We started from a 73-residue minibinder that lay with one of its strands along a strand of its target, a CHAP domain-containing protein from Cytophagales. The structures and binding effects I'll describe all came from computation, not experiment.

Here is the target: MGVNKVIVAYAANKVGHRVGDGECWTLAETALKNAKAKTSNDIMGADGVNSDADYVWGTSVSLANLQAGDIVQFNYYTVHVDAADGSWWEETRGEPRHTAIVASVGANGKVVVYEQNVPDGGPVKKTTLYFKNTDSISVGGSWWFYRPIPK

And here is the starting binder: QKYFEIKFPFRMRFGNKNGDELTFDPSHTIYVEPGSDDPEEIIEALIEEFEKNFDFPKSEAFRKLLKEFLEKR

Computed backbone of the complex, before any changes:
């Protein structure tokens, strides 16, 4: 509860601005440091936080228990959207890795996140993502939700 | 001179019922010169330019999805 509120407030305050070097994981790491929560480096050690790592941001949580301020880690996460005429588009996040902060949790697997470097060099923004299928939206790949751990 | 761009934050794939596909990644940018400063006309110009560049069958359903995609960016 406590650190999550600070994490959300930090990310919300940075909308429209770039945090640190602008990489996706830097937003999460900086928000965690500001909230006095463990970073991925604190959890995994220095060798574990390279660009190829599946970062760990806290205690694993399910979609059902997801809260604002939790961290989402992606590996080839896909959102596929179908049109009625058989046309479609698909977006893949995390090639190989992407990180975002949960802003709010909606119904039916809808989750608003804060993220940066979307597109490359872009500032912090809010983005709506999906973690359950609907009639026209299919999700695939891998993702993990983490509850930050106070230091 | 105003240029507006479609940029792809991650790998994007687009396809149709005939099995045609296009793939773009963050290195791709489509530039467009809309004839107006009206936000809705800018979005429509971006959609029209996308459709021109990729020779996809035009459909109202897909056009609506693309518009929603562009408005979220």
């Amino acid at each position: 509860m406590g650190v999550n509120k600070v994490i959300v407030a930090y990310a919300a305050n940075k909308v429209g601005h770039r945090v640190g070097d602008g990489e996706c994981w830097t937003l999460a790491e900086t928000a965690l440091k500001n909230a006095k929560a463990k970073t991925s480096n604190d959890i995994m050690g220095a060798d574990g936080v390279n660009s190829d790592a599946d970062y760990v941001w806290g205690t694993s949580v399910s979609l059902a228990n997801l809260q604002a301020g939790d961290i989402v880690q992606f590996n080839y996460y896909t959102v596929h959207v179908d049109a009625a005429d058989g046309s479609w588009w698909e977006e893949t996040r995390g090639e190989p890795r992407h990180t975002a902060i949960v802003a709010s949790v909606g119904a039916n697997g809808k989750v608003v996140v804060y993220e940066q470097n979307v597109p490359d060099g872009g500032p912090v923004k809010k983005t709506t993502l999906y973690f359950k299928n609907t009639d026209s939206i299919s999700v695939g790949g891998s993702w993990w939700f983490y509850r930050p751990i106070p230091k | 001179q105003k240029y507006f761009e479609i940029k792809f934050p991650f790998r994007m794939r687009f396809g149709n019922k005939n099995g045609d596909e296009l793939t773009f990644d963050p290195s791709h940018t489509i530039y467009v010169e809309p004839g107006s400063d009206d936000p809705e006309e800018i979005i429509e110009a971006l959609i029209e330019e996308f459709e021109k560049n990729f020779d996809f069958p035009k459909s109202e359903a897909f056009r609506k999805l693309l518009k929603e995609f562009l408005e979220k960016r």

The binder's Arg11, Arg13 and Gly15, in its second strand, made backbone hydrogen bonds to the target's Thr92, Glu90 and Trp88. Its second helix covered the target's Trp89, and the loop carrying binder Pro9 and Phe10 reached the target's Val118 and Pro119.

The first mutant combined two swaps, Phe10 to Tyr and Ser27 to Gly, and was predicted to enhance affinity. Phe10 had packed against the target's Glu91, Thr92, Arg93, His98 and Val118. Tyrosine let go of Thr92 and His98 but hydrogen-bonded to Glu91, as its hydroxyl is suited to do. Position 27, in the fourth strand, had no lasting target contact either way. The new bond was a plausible explanation, though neither swap was tested alone. Both were carried forward.

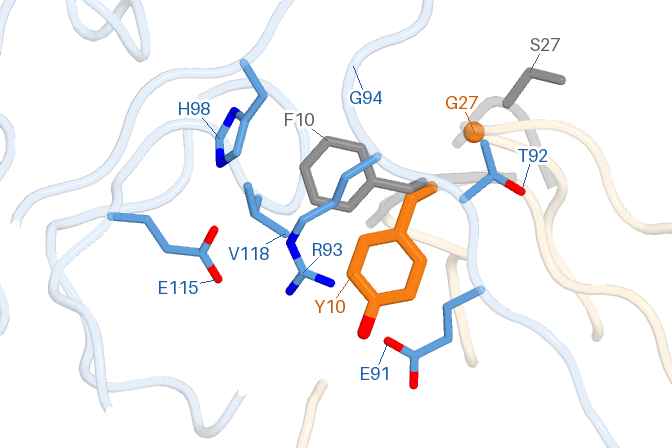
Phe10 to Tyr and Ser27 to Gly, with old side chains in gray, new in orange, and target residues including Glu91, Arg93 and Val118 in blue. Only one of the repeated predictions is pictured each time, with dashes for its possible hydrogen bonds; the text goes by what most predictions agree on, which may be fewer bonds.

After Leu65 to Tyr, in the second helix, the binder was expected to bind tighter. Leucine had rested on the target's Ala83 and Trp89; tyrosine kept Trp89 and added another hydrogen bond to Glu91. A ring with a polar tip apparently suited this spot, even though the binder's Met12 and Ser59 lost some packing. This became the best design so far.

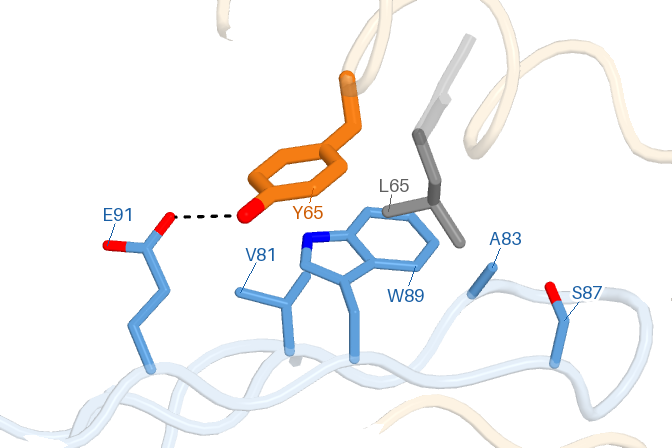
Leu65 to Tyr, with the target's Ala83, Trp89 and Glu91.

For this binder, Ala61 to Leu hindered predicted binding. Both side chains packed from the second helix onto the target's Trp89, and binder Arg11 even gained a backbone hydrogen bond to target Thr92. The contacts didn't explain the setback. We kept alanine.

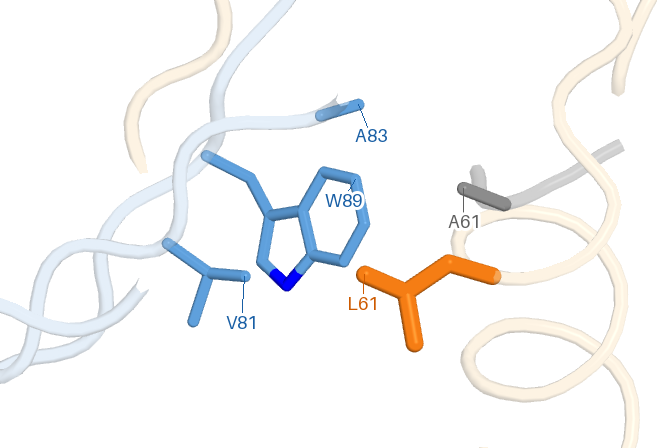
Ala61 to Leu, with the target's Val81, Ala83 and Trp89.

With Gly15 to Lys, the computed change in binding was a large decrease. Glycine's backbone had paired with the target's Trp88, whereas the mutant could not be placed reliably on the target. Perhaps this stretch of strand had no room for a side chain, or needed glycine's backbone freedom.

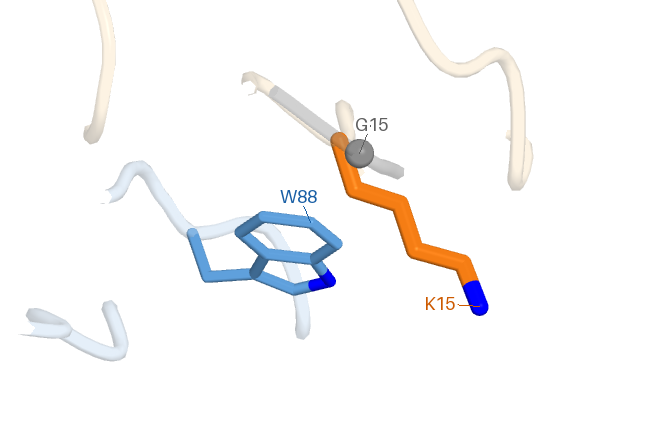
Gly15 to Lys, with the target's Trp88.

Arg13 to Phe, in the same strand, was a large predicted regression from the best design so far. Phenylalanine kept the packing on the target's Trp88 and Glu90 and the backbone bond, but lost the salt bridge to Glu90. Elsewhere some contacts formed, while binder Pro9 left target Pro119 and binder Tyr65 lost its bond to target Glu91. A wholly nonpolar ring beside a carboxylate may have unsettled the wider interface.

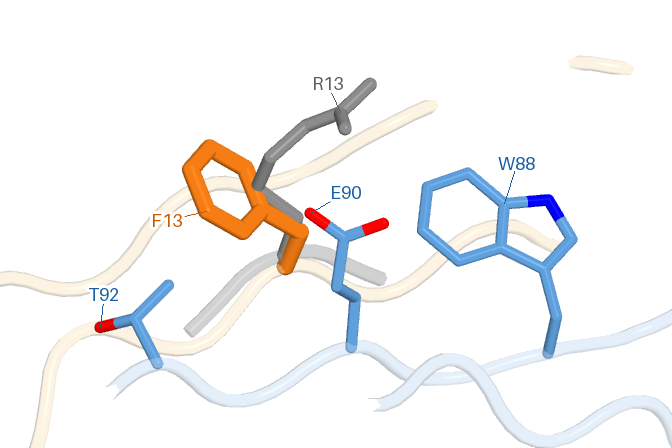
Arg13 to Phe, with the target's Trp88, Glu90 and Thr92.

Relative to the best design so far, Pro57 to Ile probably bound worse in the model. This loop proline had only grazed the target's Ser87, and isoleucine found no lasting partner. Yet the binder's Tyr10 and Tyr65 both lost their hydrogen bonds to target Glu91, with Tyr10 turning to the target's Arg93 and Glu115. Proline's rigidity may have helped position the binder.

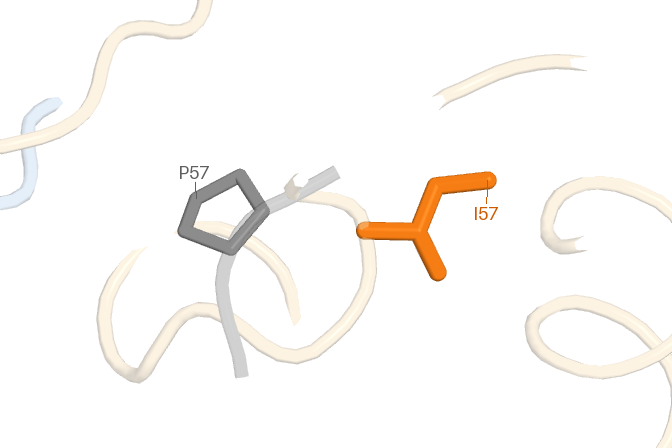
Pro57 to Ile, with the old binder laid onto the new pose and no target residue near enough to draw.

The Lys72 to Glu swap was about neutral for predicted affinity. Near the end of the second helix, lysine had brushed the target's Lys125, and glutamate brushed Lys125 through Thr128. Such glancing contact presumably made the charge unimportant. Lysine stayed.

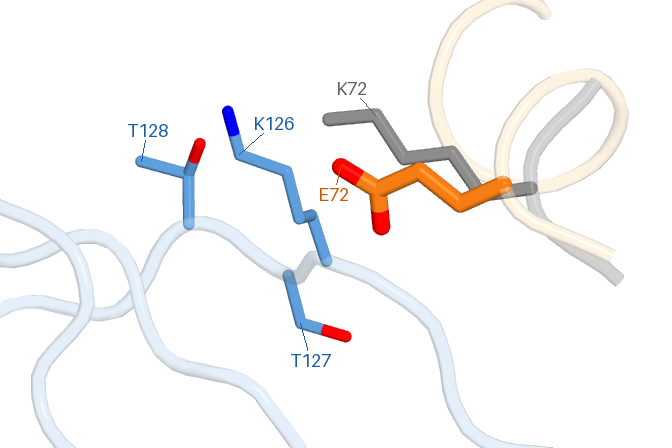
Lys72 to Glu, with the target's Lys126, Thr127 and Thr128.

After Phe62 to Asp, the binder was expected to bind far more loosely. Phenylalanine had packed from the second helix onto the target's Trp89, while aspartate scarcely reached Trp89 or Ser87. A short, charged side chain was probably poor cover for that broad aromatic surface.

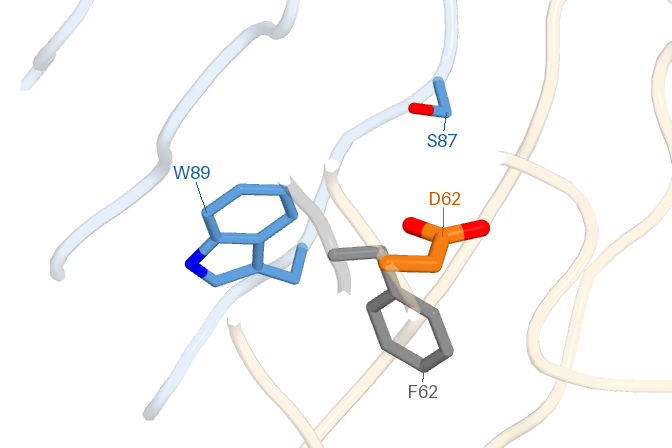
Phe62 to Asp, with the target's Ser87 and Trp89.

Tyr10 to Trp hindered binding in the prediction. Tryptophan kept tyrosine's hydrogen bond to the target's Glu91 and its packing on Glu91, Arg93 and Val118, and binder Arg11 gained contacts with target Thr92. Nothing there accounted for the decline, though the larger ring may have fitted less comfortably.

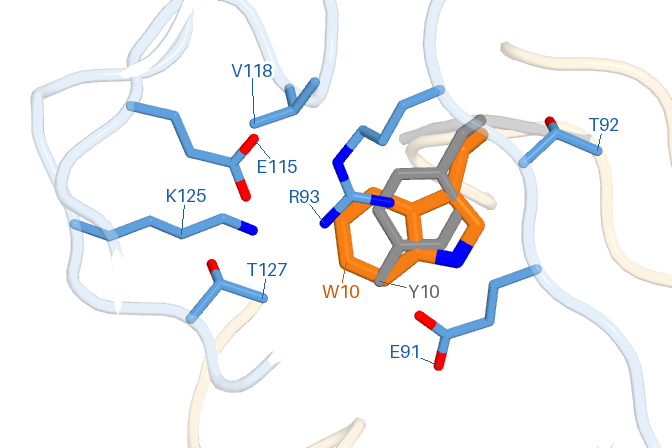
Tyr10 to Trp, with target residues including Glu91, Arg93 and Val118.

Arg13 to His together with Ser59 to Asn brought essentially no change in computed binding. Histidine retained the packing on the target's Trp88 and the backbone bond to Glu90, but gave up the salt bridge and packing with Glu90. Asparagine, like the loop serine before it, hydrogen-bonded to the target's Asp85 and Ser87. Binder Lys17 lost its backbone bond to target Gly86. Unless asparagine compensated, the salt bridge was dispensable, so its loss alone was unlikely to explain the phenylalanine result. Neither swap was kept.

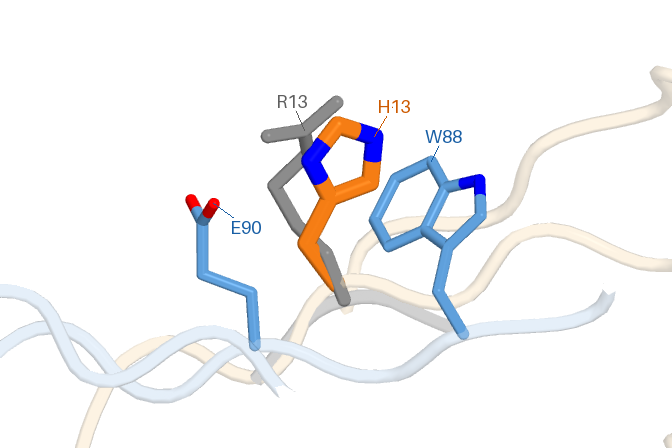
Arg13 to His, with the target's Trp88 and Glu90.

Gly15 to Asp with Glu21 to Tyr marked a large predicted step back from the best design so far. Both original residues had engaged the target's Trp88, glycine through its backbone and glutamate by packing from the third strand. The mutant had no convincing bound structure. Either swap could have been responsible, but the result echoed that of lysine at position 15.

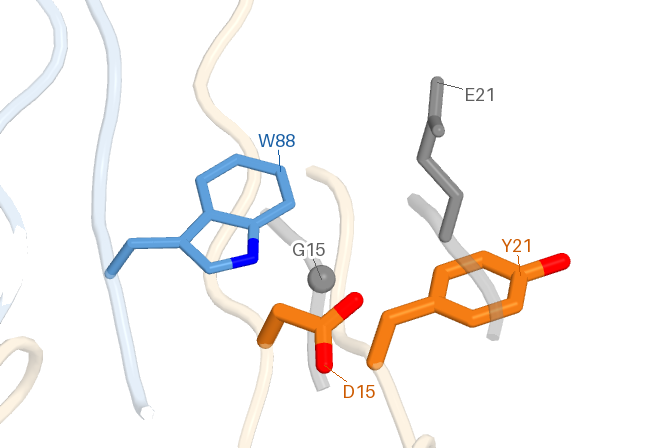
Gly15 to Asp and Glu21 to Tyr, with the target's Trp88.

Compared with the best design so far, Phe62 to Gln was predicted to bind better. Phenylalanine had packed only on the target's Trp89. Glutamine kept that contact, added Ser87, and hydrogen-bonded to the backbone of Trp88. Longer than aspartate and uncharged, it could apparently both cover the ring and satisfy the strand. This swap was carried forward.

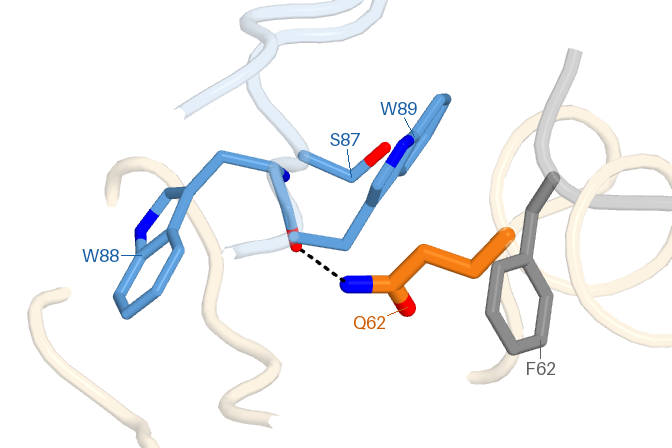
Phe62 to Gln, with the target's Ser87, Trp88 and Trp89.

Swapping Tyr10 to Glu and Ala61 to Arg sharply reduced predicted affinity. Tyrosine's bond to the target's Glu91 and alanine's packing on Trp89 gave way to a complex too uncertain to interpret. Glutamate might have repelled Glu91, or arginine might have sat badly by Trp89; the pair couldn't tell us which.

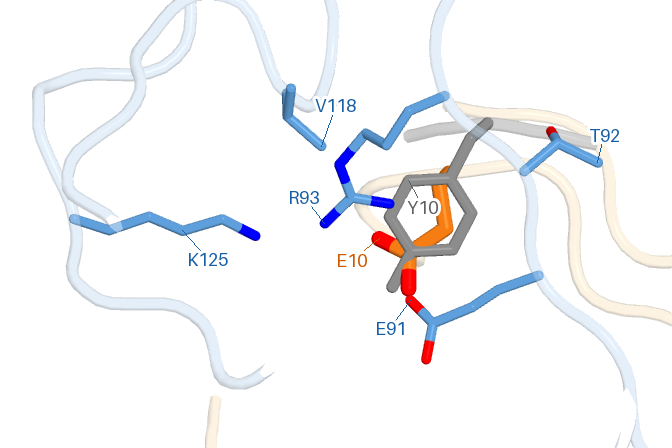
Tyr10 to Glu, with target residues including Glu91, Arg93 and Val118.

After Ala61 to Phe, the binder was expected to bind much as before. Where alanine had met only the target's Trp89, the ring also reached Val81, Asp82, Ala83, Ser87 and Trp88. Binder Tyr65 gained packing on target Glu91, but the binder's Lys17, Ser59 and Gln62 each lost a contact, so gains and losses may have cancelled. Size alone evidently hadn't been leucine's problem. Alanine stayed.

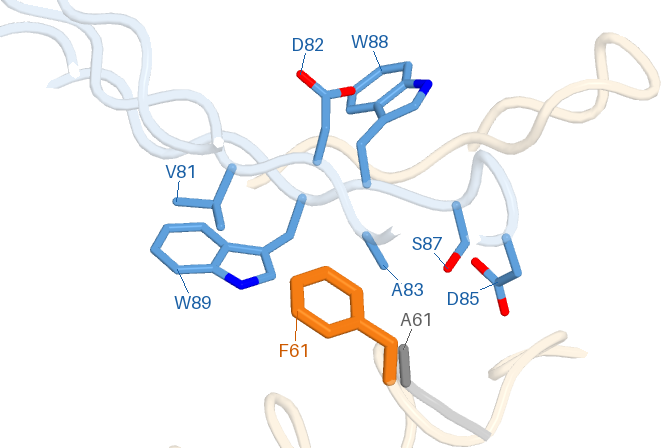
Ala61 to Phe, with target residues including Val81, Ala83, Ser87 and Trp89.

For this binder, Pro57 to Ala combined with Ala61 to Phe greatly hindered predicted binding. Beforehand, proline had no lasting target contact and alanine lay on the target's Trp89; afterwards, no dependable binding arrangement emerged. Since Phe61 alone had been tolerated, this implicated the loss of proline, at least alongside that ring, and again suggested a role in shaping the loop.

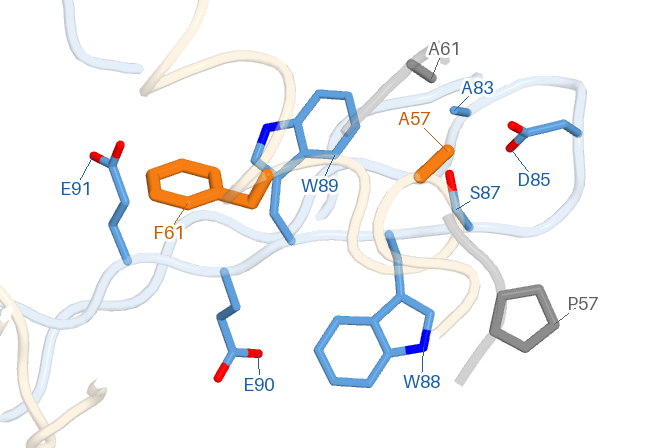
Pro57 to Ala and Ala61 to Phe, laid onto the earlier design's pose, with target residues including Asp85, Ser87 and Trp89.

With Met12 to Val, in the second strand, computed binding decreased. Methionine had only skimmed the target's Glu90, and valine skimmed Glu90 and Glu91, while binder Ser59 lost its hydrogen bond to target Asp85. The local contacts explained little, so the effect may have come through the binder's own packing.

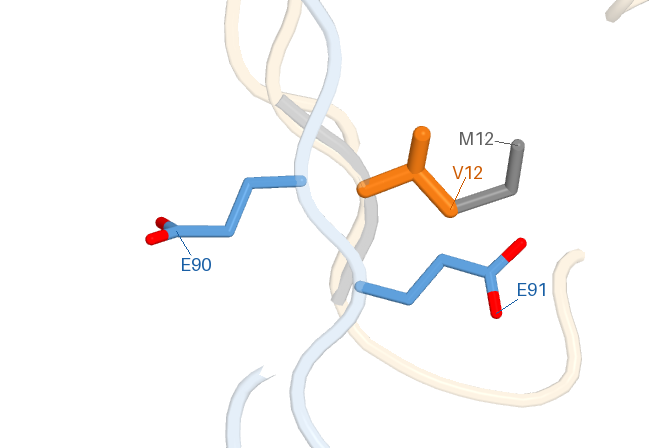
Met12 to Val, with the target's Glu90 and Glu91.

The best design overall therefore carried Phe10 to Tyr, Ser27 to Gly, Leu65 to Tyr and Phe62 to Gln. It was predicted to bind far better than the start, with a confidently modelled interface.

Here is its sequence: QKYFEIKFPYRMRFGNKNGDELTFDPGHTIYVEPGSDDPEEIIEALIEEFEKNFDFPKSEAQRKYLKEFLEKR

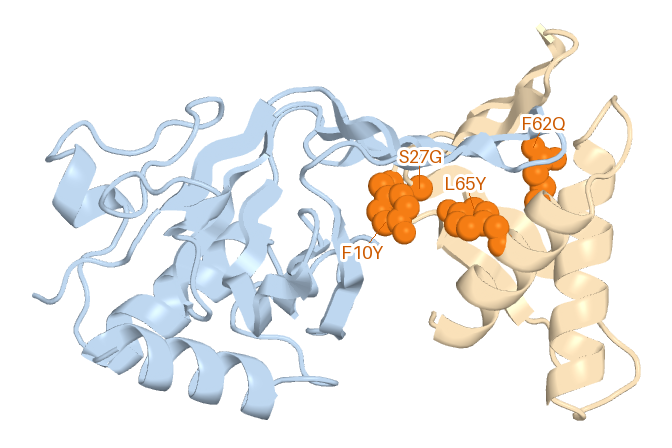
The whole final complex, with the target pale blue, the binder pale orange, and side chains that differ from the start as orange spheres.

So what did this target want? The predictions favored a binder strand paired with the target's Trp88, Glu90 and Thr92, with glycine at binder position 15 and a polar residue such as arginine at 13. They favored tyrosines at binder positions 10 and 65, both hydrogen-bonded to the target's Glu91. Over the target's Trp89, they favored that same Tyr65 and a neutral, hydrogen-bonding glutamine at 62, with alanine sufficient at 61. The binder's Pro57 and Met12 were worth keeping despite little direct contact.

The swaps to avoid, by these predictions, were charged side chains at binder position 15, aspartate at 62, phenylalanine at 13, tryptophan at 10, leucine at 61, and glutamate at 10 paired with arginine at 61. Extra bulk alone earned nothing, and each predicted gain came with a side chain that both packed on the target and hydrogen-bonded to it.